User: The target is a transcriptional regulator from Burkholderiaceae, possibly just one domain of it.

Its sequence is MRSDSTRFRIDPTPRRADGEYMAHARISANRADGSEYDVHMSGDLAGFELREDAIDYAKGWAQQWLHARFG

The starting design, an 82-residue minibinder, is SERVSDALMEGFYKVADAAPDIAKAHPGRDDARRAFRRAMDETEQEVLRLLGPENERIVRADWALIRAALSYVFEQVLDAQS

In silico complex, binder last:
Amino acid sequence: MRSDSTRFRIDPTPRRADGEYMAHARISANRADGSEYDVHMSGDLAGFELREDAIDYAKGWAQQWLHARFG
Amino acid sequence: SERVSDALMEGFYKVADAAPDIAKAHPGRDDARRAFRRAMDETEQEVLRLLGPENERIVRADWALIRAALSYVFEQVLDAQS
Repeated sequence: MRSDSTRFRIDPTPRRADGEYMAHARISANRADGSEYDVHMSGDLAGFELREDAIDYAKGWAQQWLHARFG
Repeated sequence: SERVSDALMEGFYKVADAAPDIAKAHPGRDDARRAFRRAMDETEQEVLRLLGPENERIVRADWALIRAALSYVFEQVLDAQS
């Protein structure tokens, strides 16, 4: 079954900045031929002490970004 | 609605999948960007025709955001082919 989450991939890997984890999201998609391409790069979103918190924040942000465009 | 979401998603992928061919057809970057904008405009009209006038406001609003995402995609295609 096809869904918005299977059409798009969210990479929530944080960046390290000033001793913190900076939340960052890379959103990508696949072409019909299977090649992958970036759709959006969030840039730095917010700093966190814990890596898990940065990841959760970036995931939520990217999900809202997709929702605003595709419902 | 799910019907509106599906139409917007299909429109996005139609244009994004056409991007490499559009870039190849137009060696100048400005000409390529204009051709890509035409593809986005044409696809917006197709989505509007499919969904009817009761959805025009939401389609135009969401498609404006989708244009920015498609422009980002197209710039990557242009960079990859240069």

Where does the binder sit?

Reply: Its first and third helices cover a site built from target strands, including Phe8 and Tyr37 through His40, and helical residues, including Trp65, Arg69 and Phe70. All structures and binding effects here come from evaluating computer-modelled interfaces, not from measurement.

User: Can mutating the binder's Met9 to Tyr and Ile66 to Gln be regarded as beneficial?

Reply: No, the pair is predicted to be highly detrimental, with no reliable binding pose. Both original residues touch target Phe70, with Met9 also against target Phe8. A bulky ring and a polar amide may suit this hydrophobic patch poorly, though their effects cannot be separated.

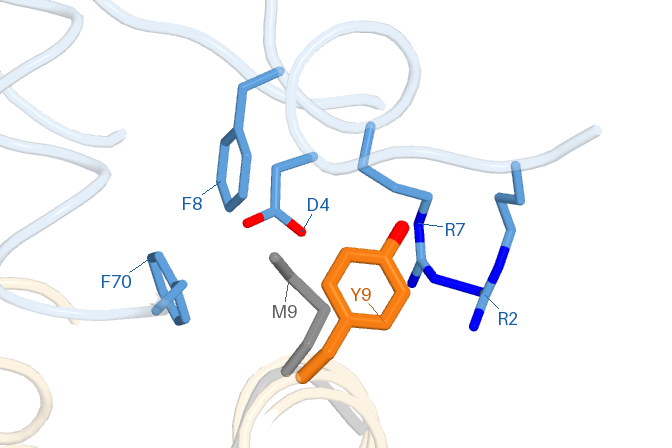
Met9 to Tyr is overlaid on the starting pose, with the old side chain gray, the new orange, and target residues, including Phe8 and Phe70, blue. Throughout, dashed lines are the polar contacts of just the one model drawn; the text counts only contacts that most of the models share.

User: Is the variant with Asp17 to Asn and Gln76 to Asp tighter or looser than the start?

Reply: Far looser, by prediction, with no dependable pose. Asp17 only grazes the target, whereas Gln76 lies against target Asp38 and hydrogen-bonds to its backbone, making that mutation the likelier cause.

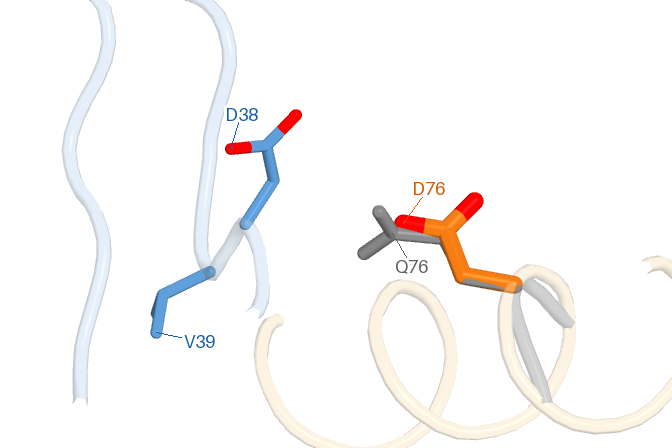
Gln76 to Asp is overlaid on the starting pose beside target Asp38 and Val39.

User: Give me a call on Phe12 to Arg: keep, cut, or indifferent?

Reply: Cut; predicted binding worsens sharply. Phe12 nestles among target Phe8, Val39 and Phe70. Arginine yields no credible complex, probably because it brings charge into these nonpolar surroundings.

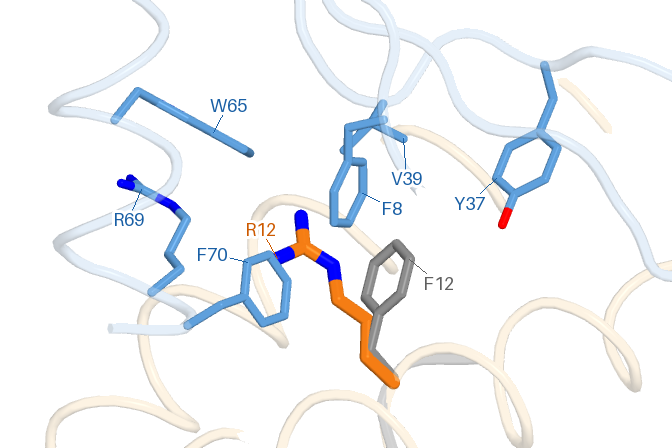
Phe12 to Arg is overlaid on the starting pose near target Phe8, Val39 and Phe70.

User: Does Val73 to Phe help engage the target?

Reply: No, it is predicted to hurt badly. Val73 fits against target Tyr37 and Val39, where a large ring may lack room, and the variant has no settled pose.

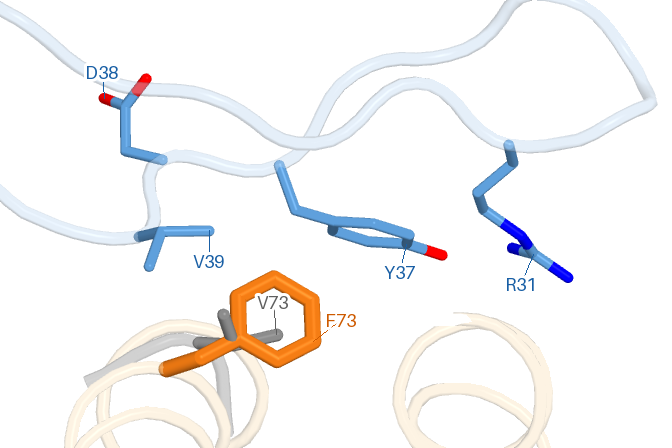
Val73 to Phe appears beside target Tyr37 and Val39.

User: Is Phe12 to Leu tighter or looser?

Reply: Much looser in the models, with no trustworthy pose. Leucine is still hydrophobic, so target Phe8, Val39 and Phe70 seem to need the ring's size and flat face too.

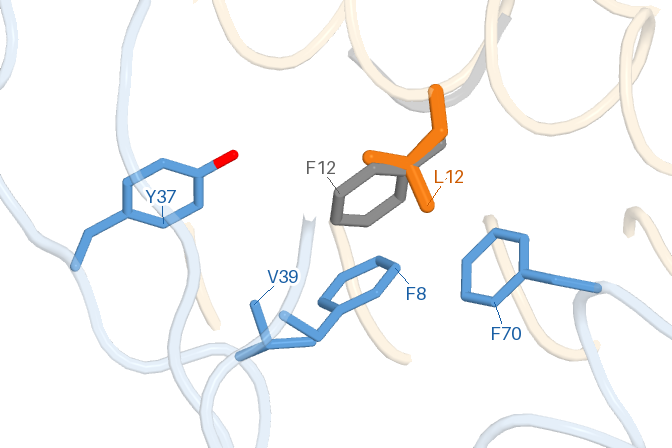
Phe12 to Leu is overlaid on the starting pose near target Phe8, Val39 and Phe70.

User: What is your call on Asp17 to Lys with Ile66 to Val?

Reply: Cut; computed binding is far worse and the pose uncertain. Valine may shrink Ile66's contact with target Arg69 and Phe70, while lysine puts positive charge near target Arg31. Either could be responsible.

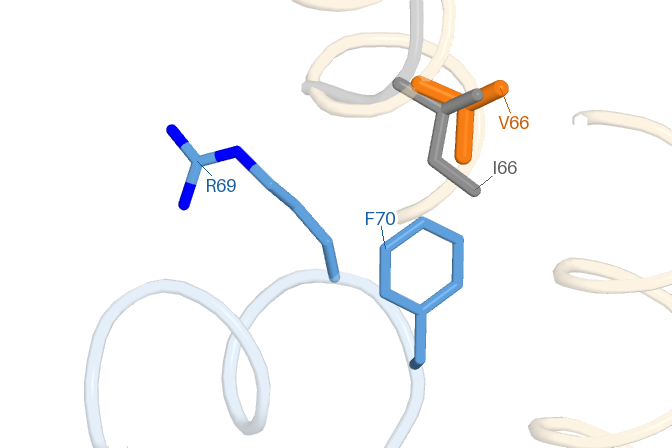
Ile66 to Val is overlaid on the starting pose beside target Arg69 and Phe70.

User: Can Gln76 to Leu be considered beneficial?

Reply: No, it is expected to be very detrimental, and no clear pose emerges. Leucine's side chain cannot replace glutamine's hydrogen bond to the backbone of target Asp38, which suggests that bond matters.

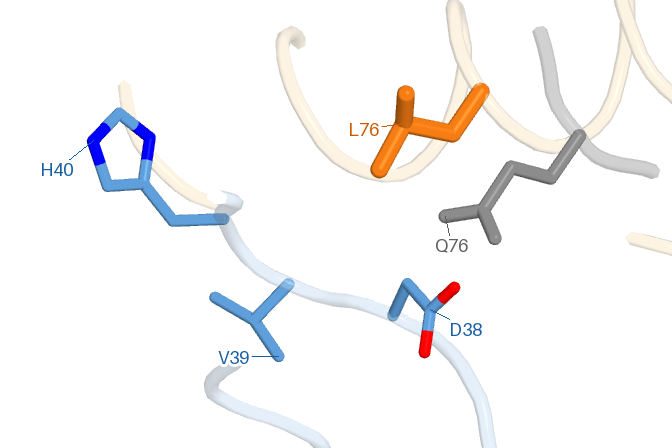
Gln76 to Leu appears with target Asp38, Val39 and His40.

User: Does Tyr72 to Ser bind more tightly or more loosely?

Reply: Far more loosely, by prediction. Tyr72 lies along target Asp38, Val39 and His40. Serine is probably too small to cover that strand, and the variant cannot be placed reliably.

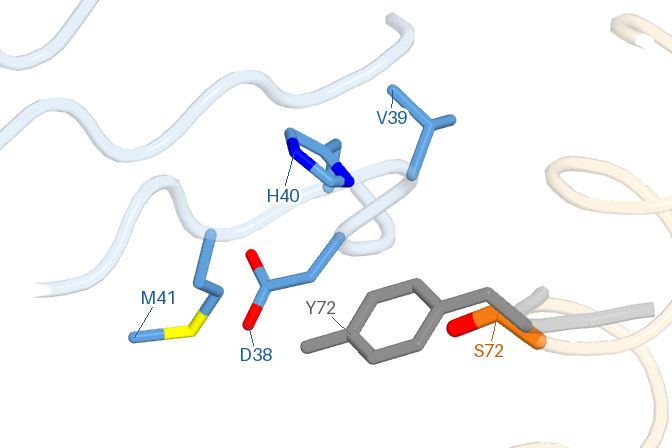
Tyr72 to Ser appears alongside target Asp38 through Met41.

User: Keep, cut, or indifferent on Asp62 to Glu?

Reply: Cut; modelled binding falls steeply, leaving no firm pose. Asp62 only brushes target Ala68 and Arg69, so the contacts do not explain such a loss.

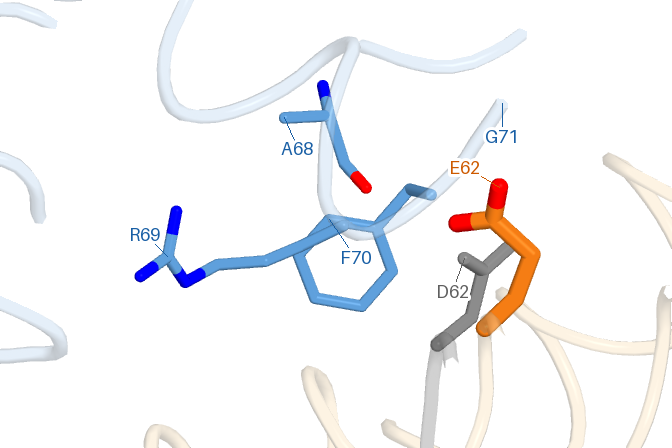
Asp62 to Glu appears near target Ala68 and Arg69.

User: Is Gln76 to Asp beneficial on its own?

Reply: No, it is predicted to be highly detrimental even with Asp17 unchanged, again without a dependable pose. The shorter aspartate may fail to reach target Asp38's backbone and be repelled by its charge.

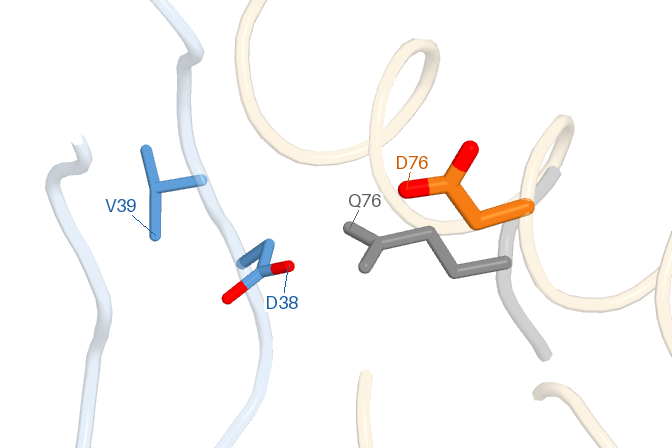
Gln76 to Asp appears beside target Asp38 and Val39.

User: Tighter or looser for Ile66 to Trp?

Reply: Much looser, as computed, with no convincing complex. Tryptophan probably overfills the space isoleucine occupies against target Arg69 and Phe70. The starting design remains the current lead.

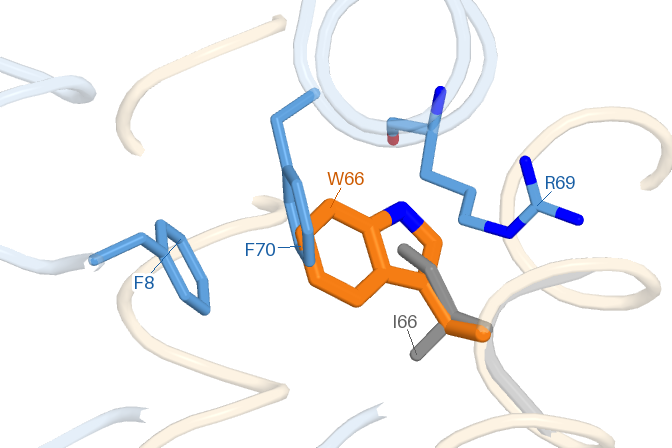
Ile66 to Trp is overlaid on the starting pose near target Arg69 and Phe70.

User: Give me a call on Ala16 to Tyr.

Reply: Keep; predicted binding improves, making this the current lead. Alanine touches target Tyr37 and hydrogen-bonds through its own backbone to target Arg31. Tyrosine rests against target Ala29, Arg31 and Tyr37 and hydrogen-bonds to the backbones of Ala29 and Tyr37, apparently bridging the strands. Binder Gln76 and Val77 also gain contact with target Tyr37, while binder Leu65 loses target Ala68.

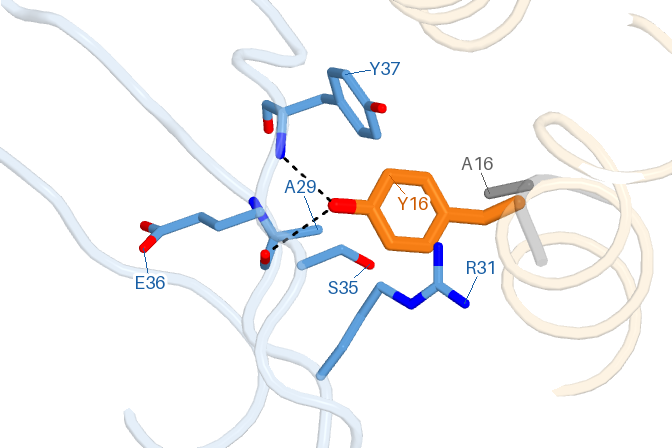
Ala16 to Tyr appears among target Ala29, Arg31 and Tyr37.

User: Does Val77 to Leu benefit that lead?

Reply: No, it is predicted to do great harm, and the pose becomes unreliable. Val77 now meets target Tyr37, where the longer leucine may crowd the fit.

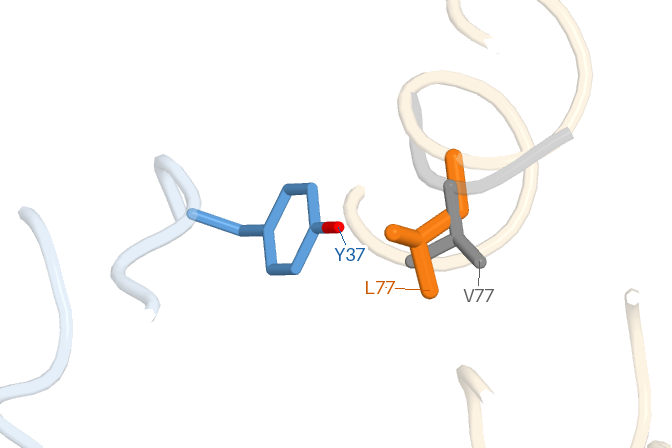
Val77 to Leu is overlaid on the lead's pose beside target Tyr37.

User: Relative to the current lead, is Ser5 to Thr tighter or looser?

Reply: Far looser in the models, with no clear placement. Ser5 hydrogen-bonds to the backbone of target Phe70. Threonine retains a hydroxyl, but its extra methyl may obstruct that geometry.

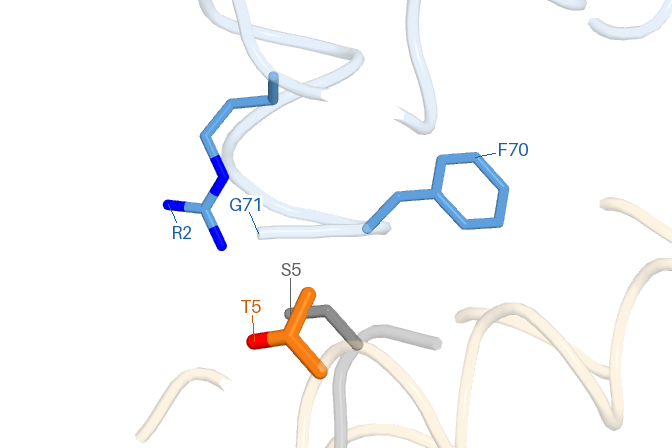
Ser5 to Thr appears near target Arg2, Phe70 and Gly71.

User: Keep, cut, or indifferent on the binder's Ala68 to Glu?

Reply: Keep; computed binding improves, and the mutation joins Tyr16 in the current lead. Neither alanine nor glutamate touches the target consistently, so contacts do not explain the gain.

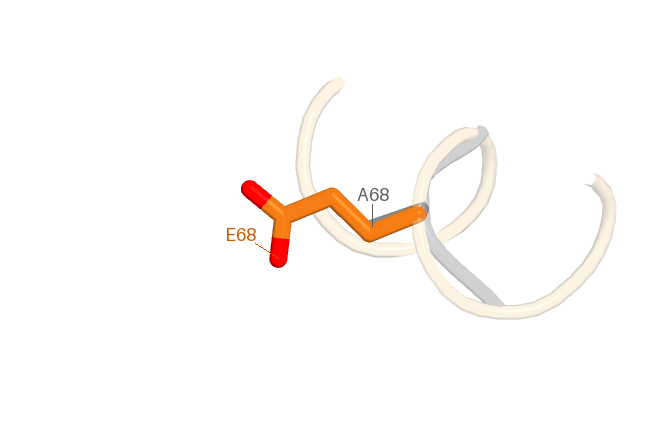
Binder Ala68 to Glu appears with no target residue close enough to draw.

User: Can Met9 to Val be regarded as beneficial?

Reply: Yes, it is predicted to be beneficial, and it carries forward. Methionine contacts target Phe8 and Phe70, whereas valine contacts target Arg7 and Phe70, and binder Tyr13 picks up contact with target Phe8. A compact side chain may let its neighbours settle closer.

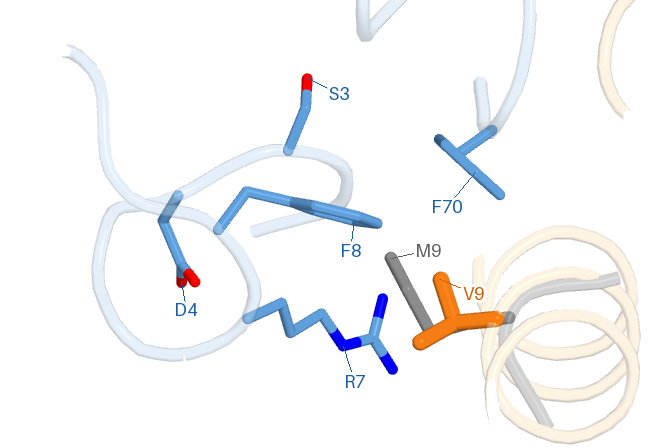
Met9 to Val appears with target Arg7, Phe8 and Phe70.

User: Is Tyr13 to Phe with Asp62 to Lys tighter or looser?

Reply: Tighter, by prediction, so both enter the current lead. Position 13 gives up hydrogen bonds to the backbones of target Arg7 and Asn30, and its ring now lies against target Asp4, Arg7, Phe8 and Ala29. Position 62 trades contact with target Arg69 for a hydrogen bond to target Ala68's backbone, plausibly helped by lysine's reach. Binder Ser5 gains a hydrogen bond to target Gly71, while binder Asp17 loses a salt bridge with target Arg31. Neither mutation can be credited alone.

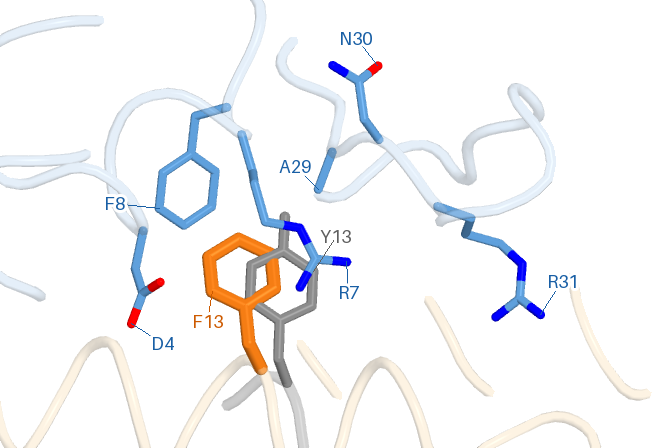
Tyr13 to Phe appears among target Asp4, Arg7, Phe8 and Ala29.

User: What is your call on Leu65 to Gln?

Reply: Indifferent; predicted binding is about flat, so Leu65 stays. Both residues lean on target Arg69. Glutamine adds a hydrogen bond to it, perhaps only offsetting the cost of shedding water.

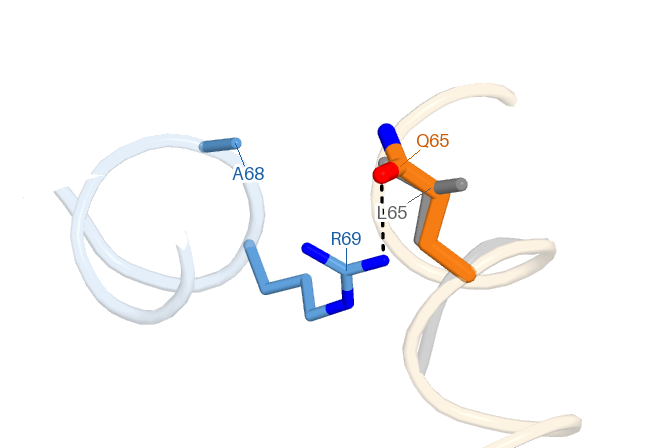
Leu65 to Gln appears beside target Ala68 and Arg69.

User: Is Lys62 to Leu with Ala69 to Gly beneficial?

Reply: No, the pair is predicted to be strongly detrimental. Leucine touches target Arg69 but loses lysine's hydrogen bond to target Ala68. Glycine loses alanine's contact with target Trp65 and may destabilize the helix. Binder Val9 and Phe13 also lose target Asp4. Either mutation could be the cause, and neither is kept.

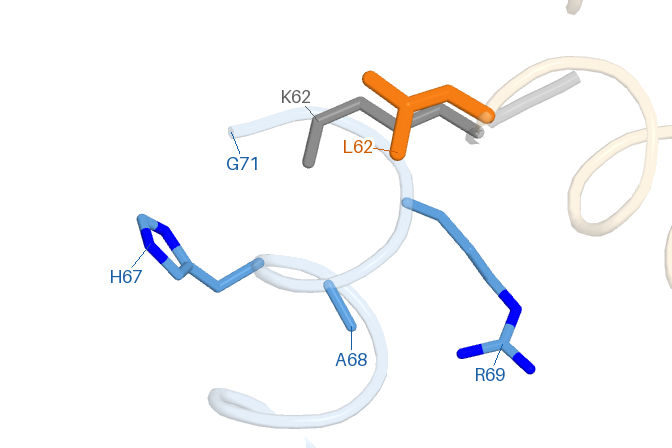
Lys62 to Leu appears near target Ala68 and Arg69.

User: Which design is best overall?

Reply: The one combining Met9 to Val, Tyr13 to Phe, Ala16 to Tyr, Asp62 to Lys and Ala68 to Glu. It is predicted to bind far better than the start, with a confidently modelled interface.

Its sequence is SERVSDALVEGFFKVYDAAPDIAKAHPGRDDARRAFRRAMDETEQEVLRLLGPENERIVRAKWALIREALSYVFEQVLDAQS

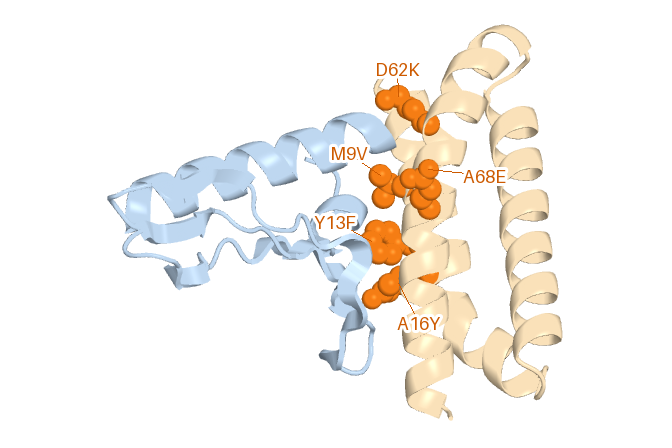
The whole complex shows the target in pale blue and the binder in pale orange, with side chains that differ from the start as orange spheres.

User: What does this target want from a binder?

Reply: On the binder's first helix, the predictions favor Phe12 against target Phe8, Val39 and Phe70, compact Val9 nearby, and Ser5 and Tyr16 hydrogen-bonding to the target backbone. On the third helix, they favor broad Tyr72 and the amide of Gln76 along the target strand, small Val73 and Val77 against target Tyr37, and Ile66 against target Phe70. Binder Phe13 and Lys62 are favored as a pair, Glu68 helps without steady contact, and position 65 accepts leucine or glutamine.

They disfavor extra bulk at binder positions 5, 66, 73 and 77, loss of the rings at 12 and 72, aspartate or leucine at 76, glutamate at 62, and leucine at 62 combined with glycine at 69. Overall, they favor closely sized hydrophobic side chains flanked by hydrogen bonds to the target's backbone.